A largely helical surface that mixes exposed aromatic rings with charged side chains poses a double problem: a binder must cover the nonpolar patches without depriving nearby charges of water or a partner. Such a site, on a putative pterin-4-alpha-carbinolamine dehydratase from Bacteroidota, was the target of a 91-residue minibinder. All structures and binding outcomes described here were computed, not measured.

The target sequence was: MEKLTETQINESLKQLEGWAFDGETIHKSFKFNDFKETFSLMTQIAFECEDLNHHPNWENVYNNLTIKLNTHDADGITKKDFELADAIEKIIKNK

The starting binder was: SNLNDKKGVRKLVKKLKAFKKALKEETIYKMLVDMVDKVFKEEEKELMKKASEDDVKWLAKISALIANRIKSPKLKKLSEEIEEVAEALLA

The predicted pose of the binder on its target:
């Protein structure tokens, strides 16, 4: 999987709302109504991660979910990271 | 509702424990197993303190969602049993 350049990352971020690049990951924080909703969405996201064979670093505190994506094998950001970000956004929009 | 029925609540907790055990046996999704184990353990404690309609409804819903995605006959049967106990408690 080919590592994206910072220019390519910035162009791809234009297609996503609220995602940012910090030099190591693309990331976004989400706030939901309560824990049960958050956990139910994380469950659906976990299944999608397995389907795509790509997994986030994430942190959940009550109704807050912070998601960080990168591709360890490429030591950077790849198209897989953006594929997963897009899948996550679709799950959350369709809740 | 029958949310004060301690026998019914204990039956629900027993089914949740069985579901967690079956999940560990039926899936390679370690992230999911760890997430469910932690959350169901806390919900079992809350049910034993004071069962709420929201908790009972949610536990039935989330167990069915998981069972349907994994497509395990064992998990499906357990989720249906959880639904039955939940319906009795909510009646």
């Amino acid at each position: 999987m080919e590592k994206l350049t910072e220019t390519q990352i910035n162009e791809s971020l234009k297609q996503l709302e609220g995602w940012a690049f910090d030099g190591e990951t693309i990331h976004k924080s989400f706030k939901f109504n309560d824990f049960k909703e958050t956990f139910s969405l994380m469950t659906q996201i976990a299944f999608e991660c397995e389907d795509l064979n790509h997994h986030p670093n994430w942190e959940n505190v009550y109704n807050n979910l912070t998601i960080k994506l990168n591709t360890h094998d490429a030591d950077g950001i790849t198209k897989k990271d953006f594929e997963l970000a897009d899948a996550i956004e679709k799950i959350i929009k369709n809740k | 509702s029958n949310l004060n029925d301690k026998k019914g609540v204990r039956k629900l907790v027993k089914k949740l424990k069985a579901f967690k055990k079956a999940l560990k046996e039926e899936t390679i999704y370690k992230m999911l197993v760890d997430m469910v184990d932690k959350v169901f353990k806390e919900e079992e404690k809350e049910l034993m303190k004071k069962a709420s309609e929201d908790d009972v409804k949610w536990l039935a819903k989330i167990s069915a969602l998981i069972a349907n995605r994994i497509k395990s006959p064992k998990l499906k049967k357990l989720s249906e049993e959880i639904e039955e106990v939940a319906e009795a408690l909510l009646a």

Each mutant was made from, and compared with, the working design, the best so far. Target residues are identified as such; all others belong to the binder.

The first mutant combined V39I and I70K. Val39, in helix 2, lay against target Phe35 and Phe39, and Ile70, in helix 3, against target Phe47. In our computational screen, the pair was predicted to weaken binding. Both new residues kept those contacts, and Lys70 added a salt bridge to target Glu50, but Tyr29 left target Phe47. A charge beside that ring may have cost more than the bridge returned.

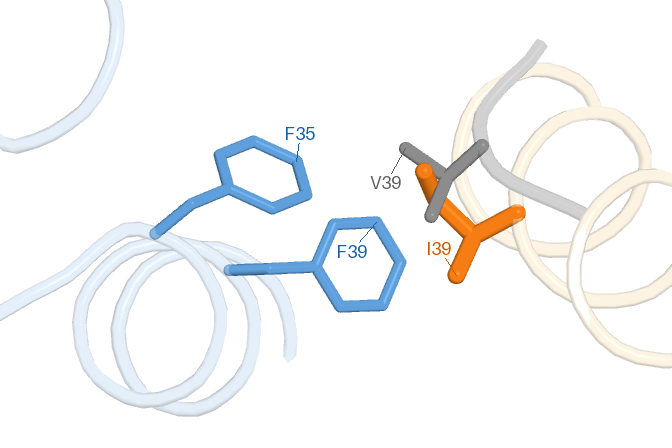
V39I is shown with the old side chain in gray, the new in orange, and target Phe35 and Phe39 in blue. Here and below, any dashes link polar atoms that lie close in one sampled model; the text goes by what most predictions agree on, which may be fewer bonds.

D54W replaced a helix 3 aspartate that only grazed target Lys36. Following this substitution, the target was expected to be bound less well than by the working design. Trp54 rested against target Lys36, which also gained a salt bridge from Glu43, so the contacts did not explain the loss.

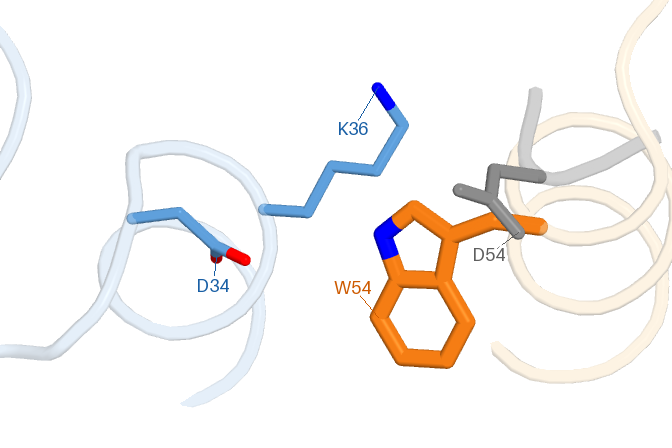
D54W is shown with target Asp34 and Lys36.

W58I removed a helix 3 tryptophan that covered target Lys36 and Phe39 and hydrogen-bonded to target Ser40. Predicted affinity went down. No reliable bound arrangement emerged, plausibly because isoleucine offers neither the broad face of an indole nor its hydrogen-bond donor.

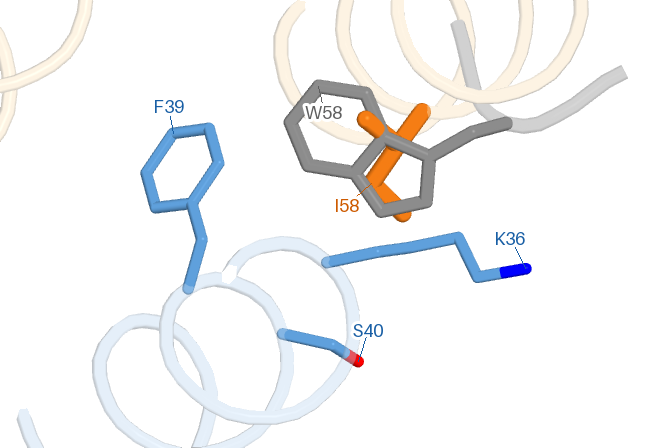
W58I is shown with target Lys36, Phe39 and Ser40.

Y29N and V39T altered a loop tyrosine lying on target Phe47 and Glu50, and the valine beside target Phe35 and Phe39. Our model suggested little effect on recognition, and the working design was retained. Asn29 hydrogen-bonded to the backbone of target Ala46, Thr39 kept both aromatic neighbours, and Met35 reached target Thr43. Threonine's valine-like shape probably preserved the fit, while the new contacts may have offset the lost ring.

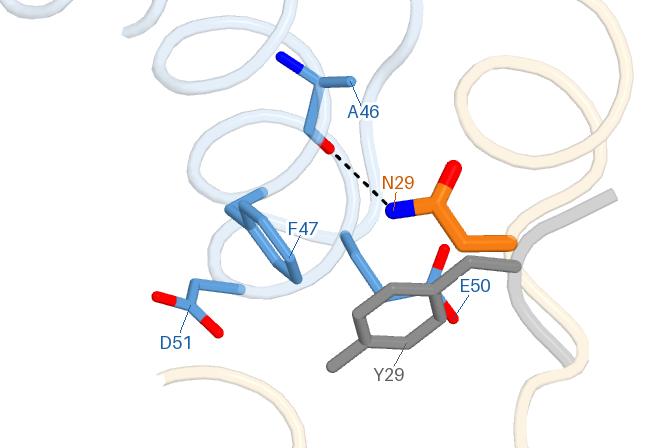
Y29N is shown with target Ala46, Phe47, Glu50 and Asp51.

I28L, D54E and D55Y came together. Loop residue Ile28 had brushed target Glu50, while Asp54 grazed target Lys36 and Asp55 formed a salt bridge with it. The screen predicted essentially unchanged binding, and the set was not kept. Leu28 made no lasting contact, Glu54 and Tyr55 both lay against the lysine, and Glu54 took over the bridge, suggesting that either position could supply the acid.

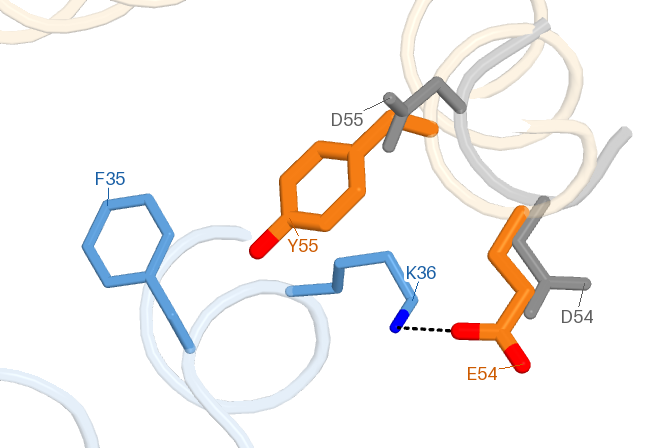
D54E and D55Y are shown with target Phe35 and Lys36.

L32K, I62E and L65A changed three aliphatic residues. Leu32, in helix 2, had touched target Phe47; in helix 3, Ile62 met target Phe39, Ser40 and Thr43, and Leu65 met target Gln44. Afterwards, the target was expected to be bound more weakly. The binder could not be placed with confidence, perhaps because two charges had entered a largely nonpolar contact while alanine removed packing.

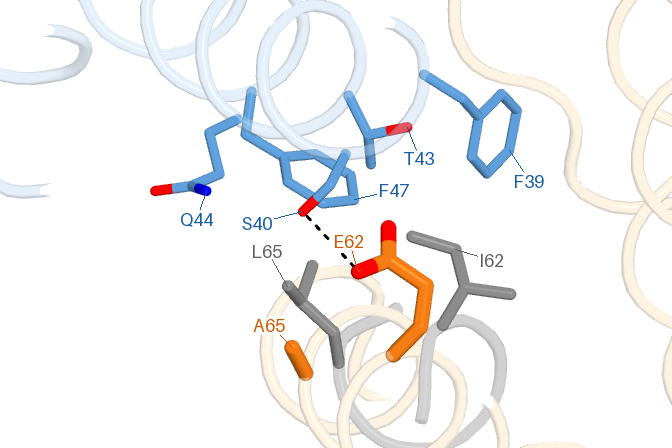
I62E and L65A are shown with target Phe39, Ser40, Thr43, Gln44 and Phe47.

The next mutant carried V36L, W58V and R69L. Val36 had scarcely reached target Phe39, Trp58 engaged target Lys36, Phe39 and Ser40, and Arg69, in helix 3, lay across target Phe47 while pairing with target Asp51. Predicted affinity fell sharply. No dependable complex was obtained, possibly because packing and polar bonds had been removed at two distant points on helix 3.

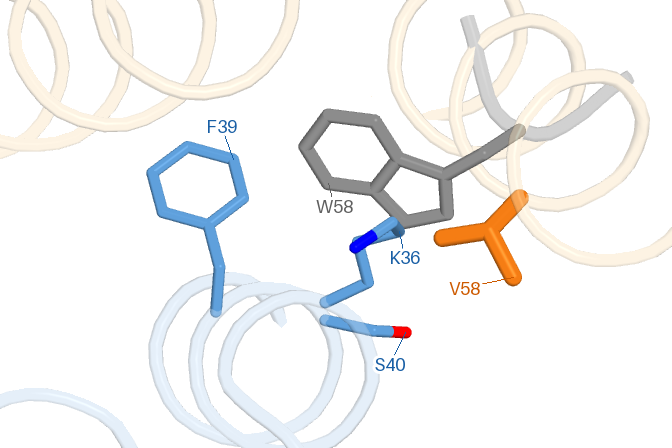
W58V is shown with target Lys36, Phe39 and Ser40.

L65Y replaced a leucine whose only partner was target Gln44. Our model suggested that it enhanced recognition, and this mutant became the working design. Tyr65 kept that contact and extended to target Thr43 and Phe47. The larger, aromatic side chain probably covered surface that leucine could not reach.

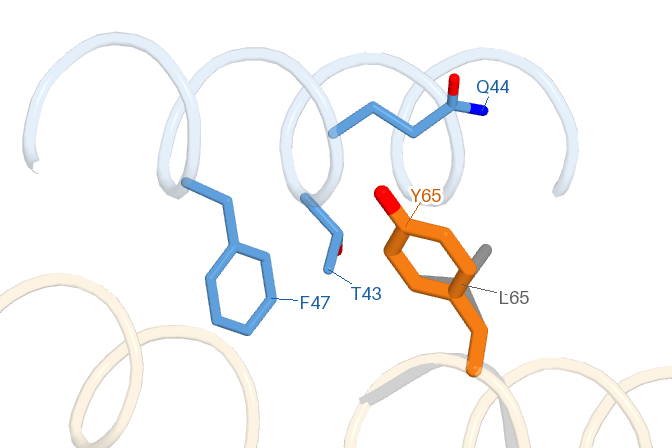
L65Y is shown with target Thr43, Gln44 and Phe47.

Y29Q, V36D and D54E followed. Tyr29 now hydrogen-bonded to the backbone of target Ala46 and contacted target Ala46, Glu50 and His55; Val36 and Asp54 skimmed target Phe39 and Lys36, respectively. In the screen, the combination was predicted to weaken binding. Gln29 had no steady partner, Asp36 pressed against target Phe39, and Glu54 approached target Asp34. Met31 gained target Pro56, but Trp58 lost a hydrogen bond to the backbone of target Lys36. Placing acids beside a nonpolar ring and a like charge may have compounded the lost loop contacts.

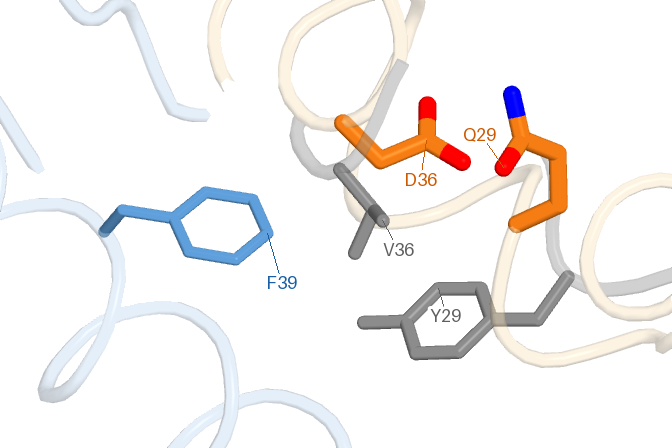
Y29Q and V36D are shown with target Phe39, the old binder superimposed on the new pose.

L32M and I70M exchanged two branched residues that both touched target Phe47. Following these substitutions, the target was expected to be held less tightly. Both methionines still met the ring, although Trp58 lost its bond to the backbone of target Lys36. The local contacts gave no clear reason, but flexible methionines may cost more to immobilize.

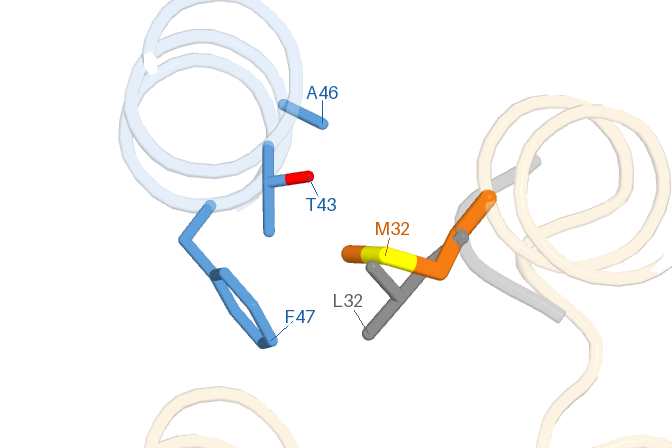
L32M is shown with target Thr43, Ala46 and Phe47.

W58D and R69W replaced the indole on target Lys36, Phe39 and Ser40 and the arginine on target Phe47 and Asp51. Predicted affinity dropped steeply. The bound geometry was uncertain, but aspartate presumably could not reproduce the indole's packing, nor tryptophan the arginine's salt bridge.

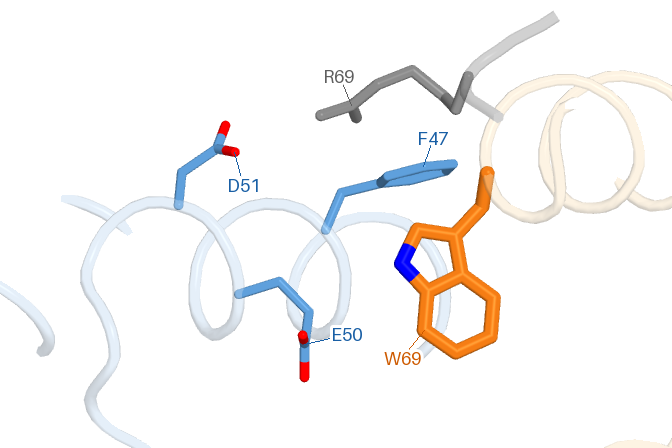
R69W is shown with target Phe47, Glu50 and Asp51.

D54G, I66T and I70K all lay in helix 3, where Asp54 had brushed target Lys36, Ile66 met target Thr43, and Ile70 met target Phe47. Our model suggested that they greatly hindered recognition. No convincing placement was found. Polar replacements for both isoleucines may have eroded the hydrophobic face, and glycine may have loosened the helix.

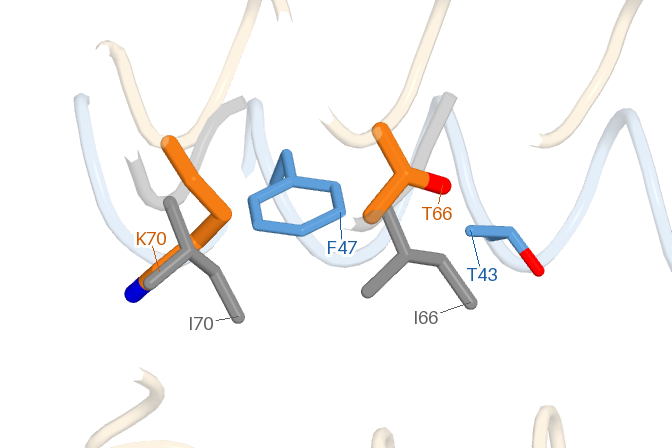
I66T and I70K are shown with target Thr43 and Phe47.

L32I was paired with E83K. Leu32 had rested on target Phe47, whereas Glu83, in helix 4, had no stable target contact. The screen predicted stronger binding, and both substitutions entered the working design. Ile32 touched target Ala46 as well as the ring, while Lys83 stayed unengaged. Tyr29 gained a hydrogen bond to target Asp51, and Met31 met target Pro56 and bonded through its backbone to target Glu50, though Trp58 lost its bond to the target Lys36 backbone. Altered branching at position 32 may have settled this region, but neither substitution was tested alone.

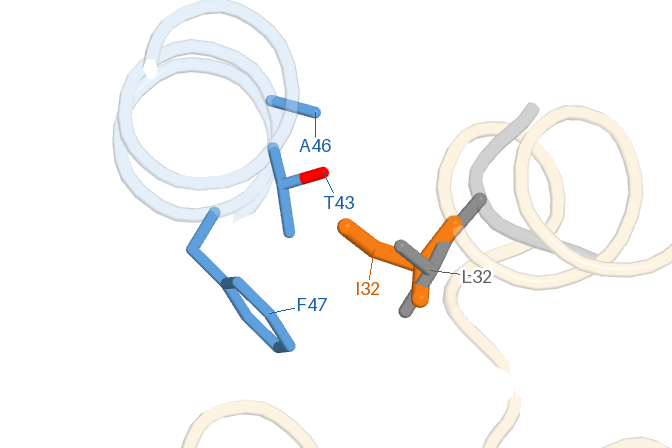
L32I is shown with target Thr43, Ala46 and Phe47.

I62V and R69Y changed the isoleucine then touching target Ser40 and Thr43 and the arginine spanning target Phe47 and Asp51. Predicted affinity went down markedly. Val62 only grazed target Phe39, and Tyr69 kept the ring contact but offered target Asp51 a hydrogen bond instead of a salt bridge. The hydrogen bonds just gained by Tyr29 and Met31 disappeared. Thinner packing and lost charge pairing could both have contributed.

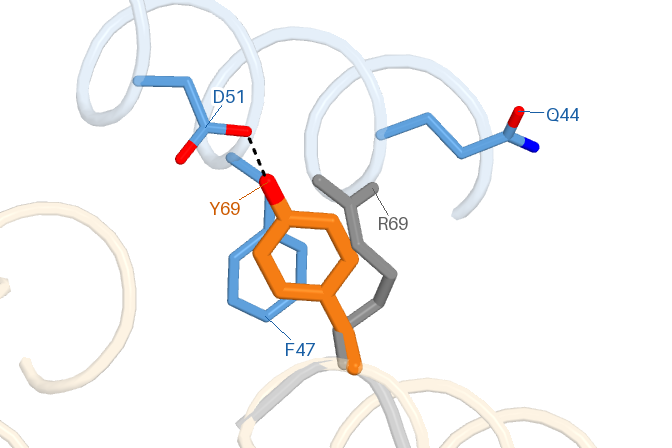
R69Y is shown with target Gln44, Phe47 and Asp51.

Y29F removed the hydroxyl from the loop tyrosine, which lay on target Phe47 and Glu50 and hydrogen-bonded to target Asp51. Our model suggested that recognition was essentially unaffected, and Tyr29 was retained. Phe29 kept the packing and added target Ala46. Ile32 traded target Ala46 for target Thr43, Ile62 regained target Phe39, and Met31 lost its links to target Glu50 and Pro56. The hydroxyl seemed dispensable, perhaps because repacking compensated.

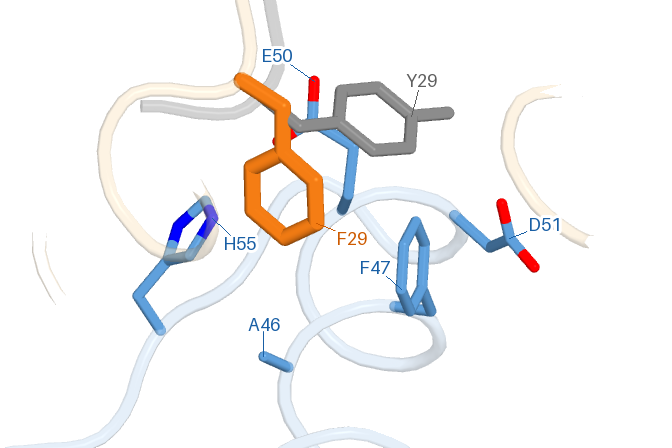
Y29F is shown with target Ala46, Phe47, Glu50, Asp51 and His55.

D54S, I66A and R69M were introduced together. Asp54 had skimmed target Lys36, Ile66 contacted target Thr43 and Phe47, and Arg69 engaged target Phe47 and Asp51. Afterwards, the target was expected to be bound far less well. Ser54 remained marginal, Ala66 scarcely reached the ring, Met69 touched it but formed no salt bridge, and Ile62 lost target Thr43. A gap in the packing and the missing charge were plausible causes.

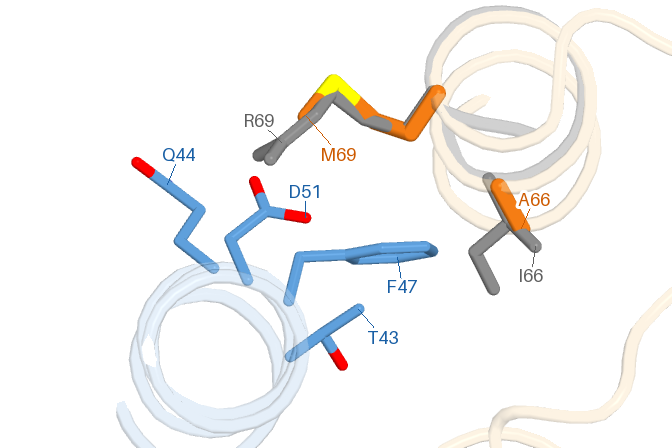
R69M and I66A are shown with target Thr43, Gln44, Phe47 and Asp51.

Another mutant combined I32V, V39T and I62L. Ile32 had touched target Ala46 and Phe47, Val39 target Phe35 and Phe39, and Ile62 target Ser40 and Thr43. Predicted affinity went up, and all three were kept. Val32 and Thr39 preserved their predecessors' contacts, while Leu62 lay on target Phe39 and Thr43. Met31 gained packing against target Glu50, and Met35 against target Trp58, although Met35 and Tyr65 left target Thr43. A closer overall fit seemed likely, but no single substitution could be credited.

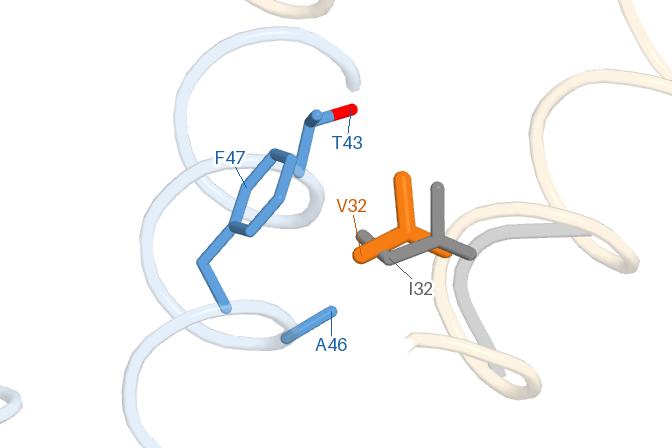
I32V is shown with target Thr43, Ala46 and Phe47.

This mutant was the best design overall. It differed from the start by L32V, V39T, I62L, L65Y and E83K, and was predicted to bind far better, through a confidently modelled interface.

Its sequence was: SNLNDKKGVRKLVKKLKAFKKALKEETIYKMVVDMVDKTFKEEEKELMKKASEDDVKWLAKLSAYIANRIKSPKLKKLSEEIKEVAEALLA

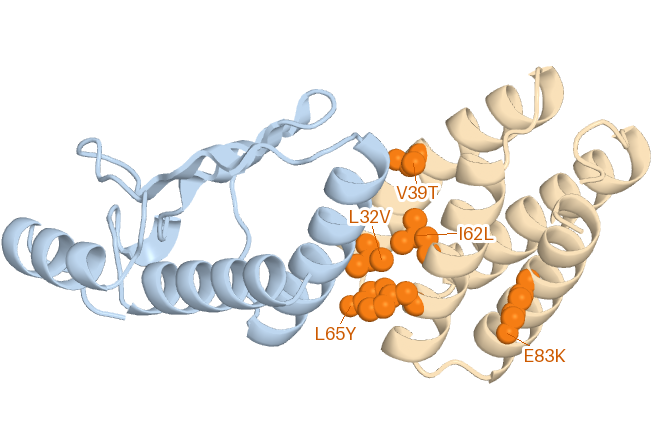
The final complex is shown with the target in pale blue, the binder in pale orange, and side chains differing from the start as orange spheres.

Taken together, the predictions favored nonpolar cover over target Phe39, Thr43 and Phe47, flanked by salt bridges. That cover came from tryptophan at binder position 58 and tyrosine at 65, each supported by a single substitution, and from branched aliphatic residues at 32, 62, 66 and 70. Met31 and Met35 also packed against the target but were never varied. At the flanks, the predictions favored Arg69 opposite target Asp51 and accepted an acid at either 54 or 55 opposite target Lys36. Position 39 accommodated valine or threonine, and position 29 tyrosine or phenylalanine.

The predictions disfavored smaller residues at 58 and tryptophan at 54. On the weaker evidence of combined substitutions, they also argued against replacing Arg69, shrinking Ile66, or introducing charge at 32, 36, 62 or 70, beside the target's aromatic rings.